A lysine near the end of a helix marked this site, with a glycine and a tryptophan in the loop just beyond it. The target was an HTH cro/C1-type domain-containing protein from Pseudomonadota, and the binder was an antibody Fv. Every structure and binding outcome here was predicted by a model, and none was measured in an experiment.

The target sequence: MTSRNLRLFGLHLAWLRKQRGWSQETLSLESGLSRSYLSGIESGKRNLALANICRLAETLAVPTPEMLDFSRHDASQLQVEQSRAPFGNRQRAAIEATVRHMAELTEPELNLVAAVARALAGKGSFRPSLTHATNAAPDAVGDNKD

The starting antibody: VH: QVQLQESGPGLVKPSETLSLTCTVSGFSVSDYNLHWVRQAPGKGLEWLGVIDGDGFTLYNTPFTSRLTISVDTSKNQFSLKLSSVTAADTAVYYCARQSHPEIDHWGQGTLVTVSS VL: EIVLTQSPDFQSVTPKEKVTITCRASQSVAKYLHWYQQKPDQSPKLLIKHTSELASGIPSRFSGSGSGTDFTLTINSLEAEDAATYYCQQAFPLPYTFGQGTKLEIK

A model of the two together, with the target as the first chain:
Amino acid sequence: MTSRNLRLFGLHLAWLRKQRGWSQETLSLESGLSRSYLSGIESGKRNLALANICRLAETLAVPTPEMLDFSRHDASQLQVEQSRAPFGNRQRAAIEATVRHMAELTEPELNLVAAVARALAGKGSFRPSLTHATNAAPDAVGDNKD
Amino acid sequence: QVQLQESGPGLVKPSETLSLTCTVSGFSVSDYNLHWVRQAPGKGLEWLGVIDGDGFTLYNTPFTSRLTISVDTSKNQFSLKLSSVTAADTAVYYCARQSHPEIDHWGQGTLVTVSS
Amino acid sequence: EIVLTQSPDFQSVTPKEKVTITCRASQSVAKYLHWYQQKPDQSPKLLIKHTSELASGIPSRFSGSGSGTDFTLTINSLEAEDAATYYCQQAFPLPYTFGQGTKLEIK
Repeated sequence: MTSRNLRLFGLHLAWLRKQRGWSQETLSLESGLSRSYLSGIESGKRNLALANICRLAETLAVPTPEMLDFSRHDASQLQVEQSRAPFGNRQRAAIEATVRHMAELTEPELNLVAAVARALAGKGSFRPSLTHATNAAPDAVGDNKD
Repeated sequence: QVQLQESGPGLVKPSETLSLTCTVSGFSVSDYNLHWVRQAPGKGLEWLGVIDGDGFTLYNTPFTSRLTISVDTSKNQFSLKLSSVTAADTAVYYCARQSHPEIDHWGQGTLVTVSS
Repeated sequence: EIVLTQSPDFQSVTPKEKVTITCRASQSVAKYLHWYQQKPDQSPKLLIKHTSELASGIPSRFSGSGSGTDFTLTINSLEAEDAATYYCQQAFPLPYTFGQGTKLEIK
């Protein structure tokens, strides 16, 4: 597993656990794995064997393949958004307008747009100063300022 | 000694927001999963939602659009806000602490009446 | 959502007799079925956790059994103080759900 995949797996395991209302201590007791081991997995600092992935799946009563379905927890997208700020209303509108126009493009034209987007996104360490810091909108926790 | 105590207004007008606070002692709100449960007069227990030490929340399906649960670690409290209330929201409201995964301690409960 | 159905809704029982209350789940909750006692004007109190484990301070006349979808709370040799409403609760997936309650009266 790459370091990125370990982080994604850890976020996914925490999510599955929380859907049960379980703490790390509860998962430790039910799986027979130590709390230190589980904490290391959830923080992305520890690799784990297939046998332990299967044990966790059985403990959480999820099909084994779902343990690796961590697409909803793409931490690389979250990290990029935090370092660059979440999209503001103008950026979202621009993205939406761009997507609408893509439906009218031929496949060669779409490939060109994709190549330009890759080139602009891959500029390395020097980036335009237009990057804005806005809060990635965490879910309901971030708006409990009533 | 583990204790939970609900507080807040006992009377709320229809369409307004019901707001309750649970003050806890004997443990930190950040260390446990914490629940709100209610009981309409003469009726059974109804689970409302949970908050954990990471701020993760999950609400019972009928309440997802109206319910907010939040925590204030500096005051060792967590709270409930239920918007757009009706007479059907009249109930005794309990805050509660979860162990593995049973609820092991309950507050005394506070009656909230929704009436004009 | 997992529906828990208790039986009976109400029972009047003579002291010292054995009482049995059942709880049936609409789908398996494994062992994660808990029982609570609620006396009039009081908050619920945990009796049995994880199907059969007595909570701290609960008299040994209470016991629980079952698995999966069918669960039983038993009170051996009923005491007058056991008059209360009893609830089962599942805690496997969220949202947690409760049975409708069983009101137990003495006599």

Numbering ran sequentially along each chain. At the start, heavy-chain Asp52 and Asp54 formed salt bridges with that lysine, target Lys18, while heavy-chain Phe56 lay against it. Heavy-chain Asn33 and Gln98 hydrogen-bonded to the backbone of target Gly21, and light-chain Lys31 and Tyr32 met target Glu30.

## Step 1: CDR-L1

With light-chain A30R, the antibody was predicted to bind far better than the start. The alanine had made no lasting contact. In a shifted pose, arginine hydrogen-bonded to the backbone of target Glu58 and rested on target Ala61, probably because its long side chain could span a gap that alanine could not. This variant became the running best.

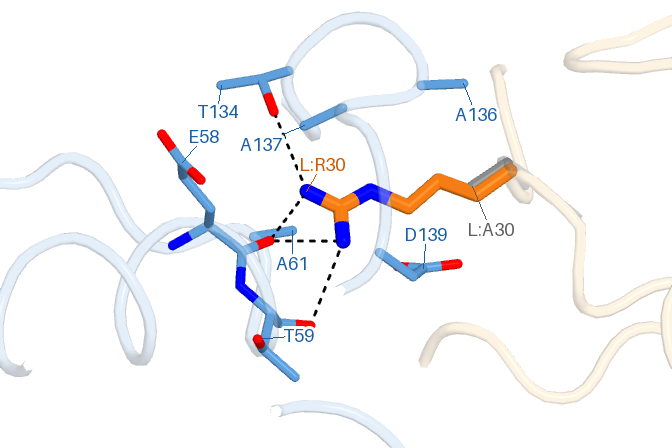
Light-chain A30R near target Glu58, Thr59 and Ala61, with the old binder overlaid on the new pose, the old side chain gray, the new one orange and target residues blue. Each close-up shows one of several predicted models, with close polar atoms joined by dashes; some don't hold up in repeat predictions, and the text doesn't count them.

## Step 2: CDR-H2 and CDR-H3

Heavy-chain F56T + P101Y was predicted to bind worse than the running best. Threonine kept phenylalanine's contact with target Lys18 and added a hydrogen bond. Where proline had grazed target Trp22 and Thr26, tyrosine pressed on Thr26 and hydrogen-bonded to Glu30. But the pose moved, and heavy-chain His100 lost its packing on target Thr26, which may have offset the new bonds.

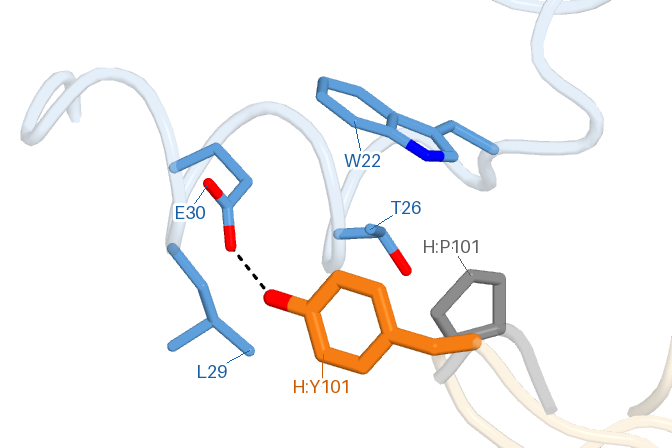
Heavy-chain P101Y near target Trp22, Thr26 and Glu30, with the old binder overlaid on the new pose.

## Step 3: CDR-H2 and CDR-L1

Next came heavy-chain D54P + light-chain S28N, predicted to bind far worse, with no reliable pose. The serine had held no steady contact, so the likelier cause was the proline, which removed a salt-bridge partner of target Lys18 and may have strained the loop.

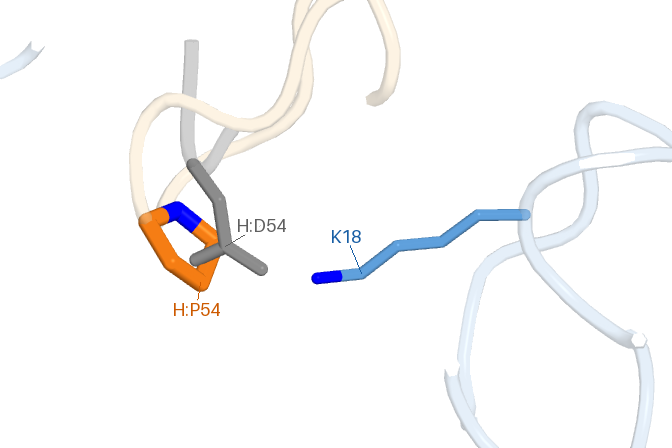
Heavy-chain D54P beside target Lys18.

## Step 4: CDR-H1 and CDR-L3

Heavy-chain N33H + light-chain L94Y was also predicted to bind far worse. Histidine touched target Gly21 without asparagine's hydrogen bond. Leucine had covered target Arg20 and Gly21, whereas tyrosine covered Gln19 and Gly21, bonding backbone to backbone with Gln19. Light-chain Arg30 lost its bond to target Glu58, among other losses, suggesting that one or both rings unsettled the wider fit.

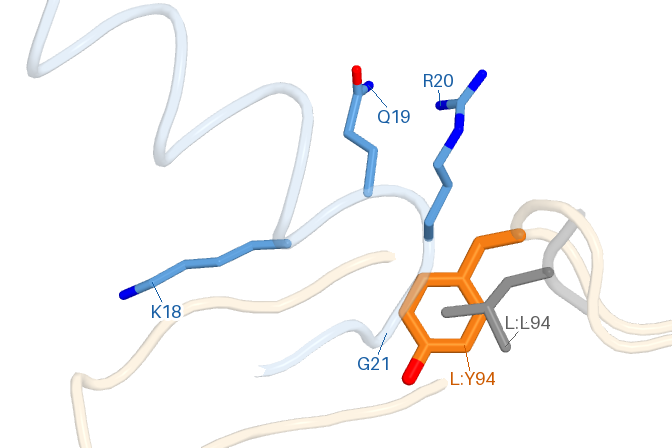
Light-chain L94Y beside target Gln19, Arg20 and Gly21.

## Step 5: CDR-H1 and CDR-L1

The pair heavy-chain N33F + light-chain R30L was predicted to bind far worse and could not be placed with confidence. The old residues had hydrogen-bonded to the target backbone at Gly21 and Glu58, respectively. Neither hydrophobic side chain could do that, and either loss might have been responsible.

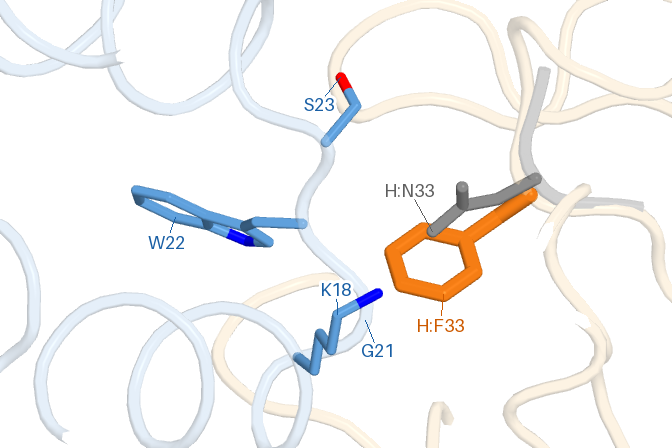
Heavy-chain N33F, overlaid on the earlier pose, near target Gly21 and Trp22.

## Step 6: CDR-H2 and CDR-L3

With heavy-chain D52G + light-chain L94D, the antibody was predicted to bind far worse, and its pose was uncertain. Glycine removed a charge facing target Lys18. Aspartate put one where leucine had lain over target Arg20 and Gly21, perhaps a costly place to bury it.

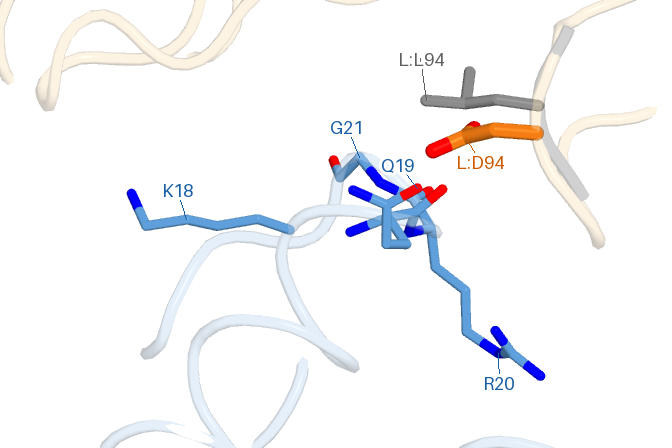
Light-chain L94D, overlaid on the earlier pose, near target Arg20 and Gly21.

## Step 7: CDR-H2

On its own, heavy-chain F56H was predicted to bind far worse, leaving no dependable pose. Phenylalanine had leaned on target Lys18. Lysine carries a hydrocarbon stem beneath its charge, and a smaller, more polar ring may have covered that stem poorly.

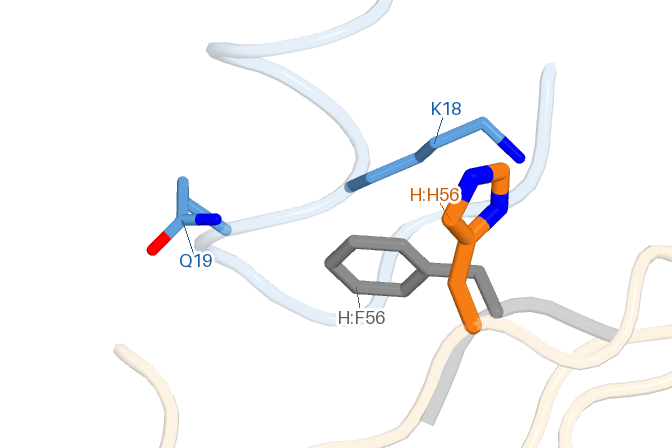
Heavy-chain F56H, overlaid on the earlier pose, near target Lys18 and Gln19.

## Step 8: CDR-H3

Heavy-chain Q98T + P101Y was predicted to bind far worse, again without a trustworthy pose. Threonine was perhaps too short to reach the backbone of target Gly21 as glutamine had. Tyrosine also added bulk where proline had only brushed the target, so the cause remained open.

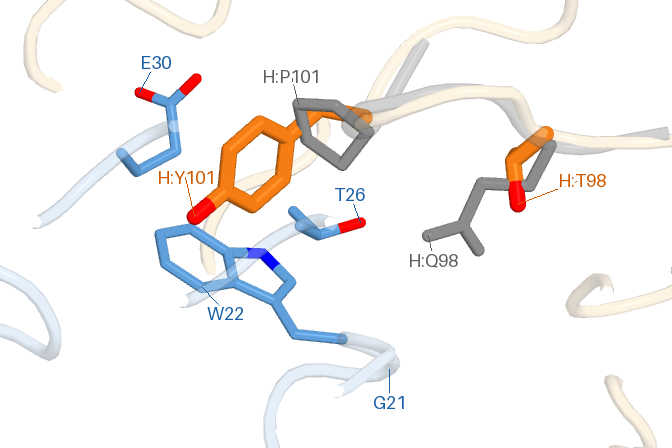
Heavy-chain Q98T + P101Y, overlaid on the earlier pose, near target Gly21, Trp22, Thr26 and Glu30.

## Step 9: CDR-H2 and CDR-H3

The variant carrying heavy-chain F56N + P101I was predicted to bind far worse, and no clear pose emerged. Asparagine offered target Lys18 neither a ring nor a negative charge, a plausible cost. Isoleucine, replacing the proline near target Trp22 and Thr26, could also have contributed.

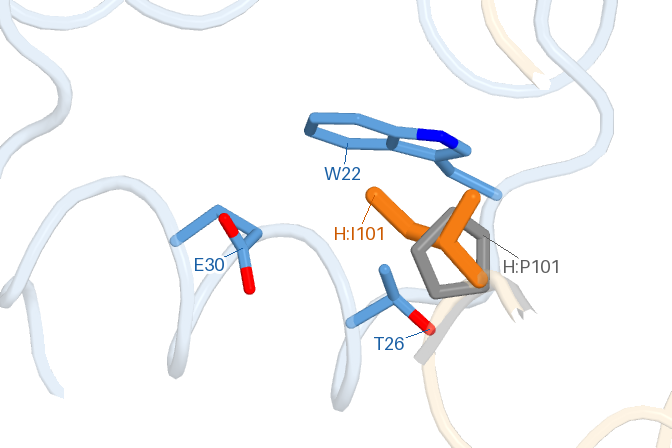
Heavy-chain P101I, overlaid on the earlier pose, near target Trp22, Thr26 and Glu30.

## Step 10: CDR-L3

Light-chain Y96W was predicted to bind worse. Both tyrosine and the larger tryptophan only skimmed target Arg20, so the contacts did not explain the drop.

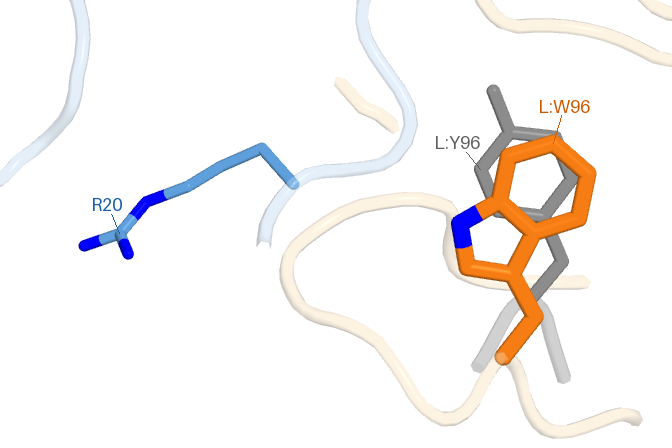
Light-chain Y96W beside target Arg20.

## Step 11: CDR-H2

After the single change heavy-chain D52S, the antibody was predicted to bind far worse. The salt bridge to target Lys18 vanished, the pose shifted, and serine merely grazed target Leu29. Heavy-chain His100 also stopped packing against target Thr26. A small neutral residue apparently offered nothing to replace the charge.

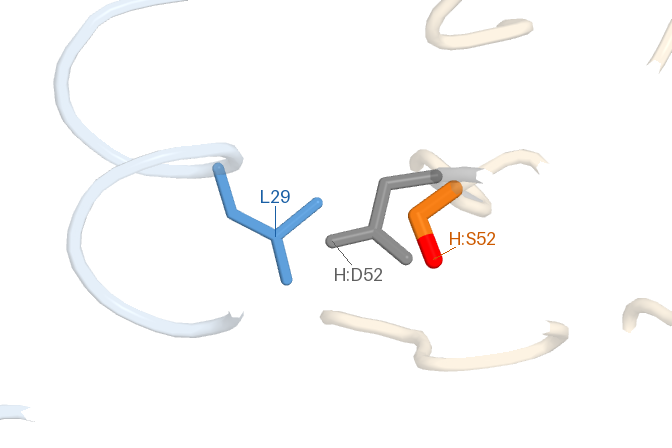
Heavy-chain D52S near target Leu29, with the old binder overlaid on the new pose.

## Step 12: CDR-H2

Heavy-chain D52F + F56D was predicted to bind better, and joined light-chain A30R in the running best. Here the ring and the acid traded places. Heavy-chain Phe52 packed against target Lys18 and Gly21, while heavy-chain Asp56 took over the salt bridge. Heavy-chain Leu58 also closed on the lysine, although light-chain Arg30 left target Ala61. Each change plausibly supplied what the other removed, but neither was tried alone.

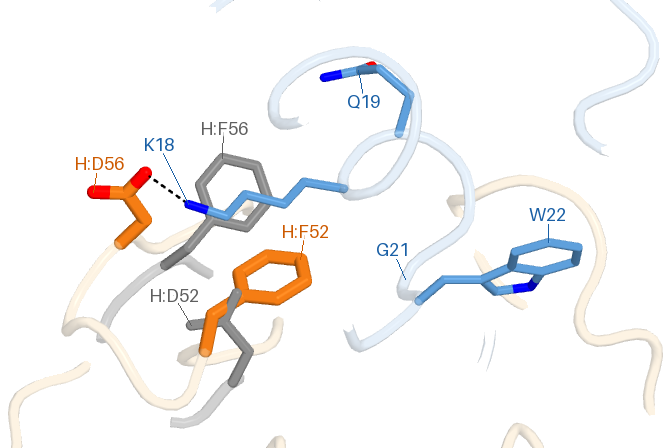
Heavy-chain D52F + F56D beside target Lys18, Gln19, Gly21 and Trp22.

## Step 13: CDR-L3

Against this new running best, light-chain L94H was predicted to bind far worse, with no convincing pose. Leucine had nestled against target Gln19 and Gly21, its backbone bonded to that of Gln19. Together with the earlier tyrosine and aspartate variants, this isolated change suggested a preference for an aliphatic side chain.

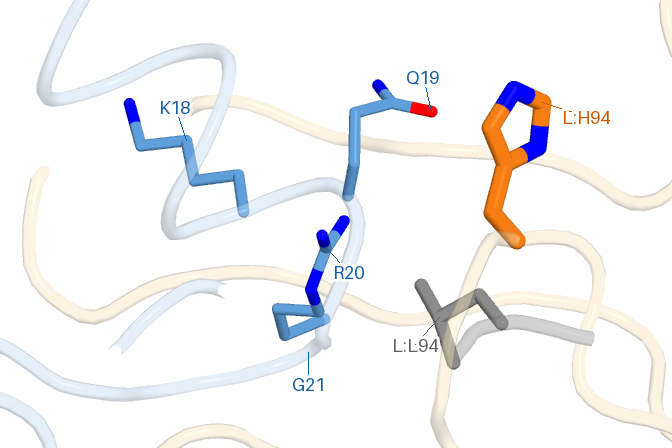
Light-chain L94H beside target Gln19, Arg20 and Gly21.

## Step 14: CDR-H3 and CDR-L3

With heavy-chain P101T + light-chain P93H, the antibody was predicted to bind better, and both changes were kept. Threonine rested on target Trp22, whereas the proline had rested on Thr26. Histidine turned faint contacts into packing on target Gln19 and a hydrogen bond to Arg20. Heavy-chain His100 also rearranged, leaving target Ser23 and Glu25 and bonding to Glu30. The new polar contacts or the freer backbones may have helped, but neither change could be credited separately.

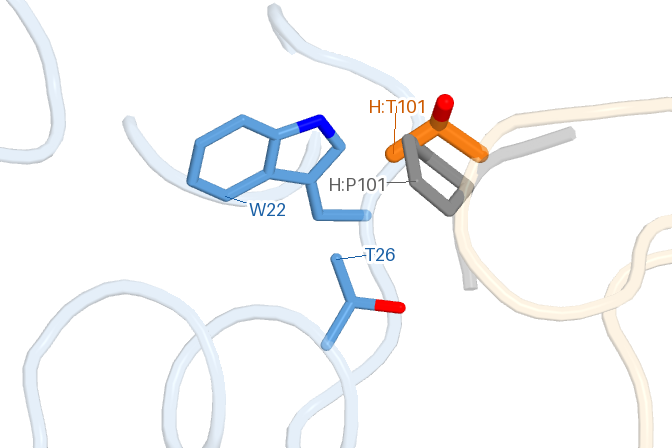
Heavy-chain P101T beside target Trp22 and Thr26.

## Step 15: CDR-L3

Light-chain F92H was predicted to bind about as well as the running best and was not kept. Phenylalanine had packed against target Arg20 and Ala61, its backbone bonding to Arg20, while histidine hardly reached either. Light-chain His93 moved its bond from target Arg20 to the Gln19 backbone, and light-chain Tyr96 lost one to target Gly21. The contacts did not reveal why this cost so little.

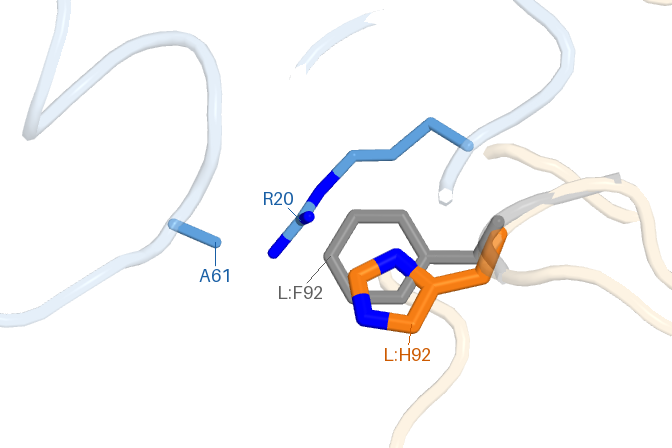
Light-chain F92H beside target Arg20 and Ala61.

## What the target wanted

The best design came from step 14 and was predicted to bind far better than the start. It carried heavy-chain D52F + F56D + P101T and light-chain A30R + P93H.

Its sequence: VH: QVQLQESGPGLVKPSETLSLTCTVSGFSVSDYNLHWVRQAPGKGLEWLGVIFGDGDTLYNTPFTSRLTISVDTSKNQFSLKLSSVTAADTAVYYCARQSHTEIDHWGQGTLVTVSS VL: EIVLTQSPDFQSVTPKEKVTITCRASQSVRKYLHWYQQKPDQSPKLLIKHTSELASGIPSRFSGSGSGTDFTLTINSLEAEDAATYYCQQAFHLPYTFGQGTKLEIK

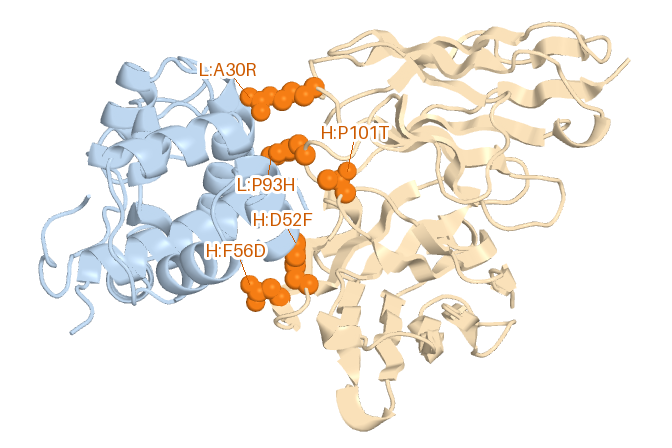
The whole final complex, with the target pale blue, the binder pale orange and the changed side chains as orange spheres.

The predictions favored surrounding target Lys18 with both charge and hydrophobic cover, supplied by heavy-chain Asp54 and Asp56 alongside Phe52 and Leu58. They also favored side chains able to hydrogen-bond to the target backbone: heavy-chain Asn33 and Gln98 and light-chain Tyr96 at target Gly21, and the long light-chain Arg30 at target Glu58 and Thr59.

Along target Gln19 to Gly21, the preferred design placed aliphatic light-chain Leu94 beside polar His93, while light-chain position 92 accepted either ring tried. Heavy-chain Thr101 and light-chain Tyr32 covered target Trp22, and target Glu30 found polar partners in heavy-chain His100 and light-chain Lys31 and Tyr32.

The predictions argued against taking an acid or a ring from target Lys18 without replacing it, putting a polar residue at light-chain position 94, or enlarging light-chain Tyr96. On the weaker evidence of paired changes, they also disfavored rings at heavy-chain position 33, a shorter residue at 98 and bulky ones at 101.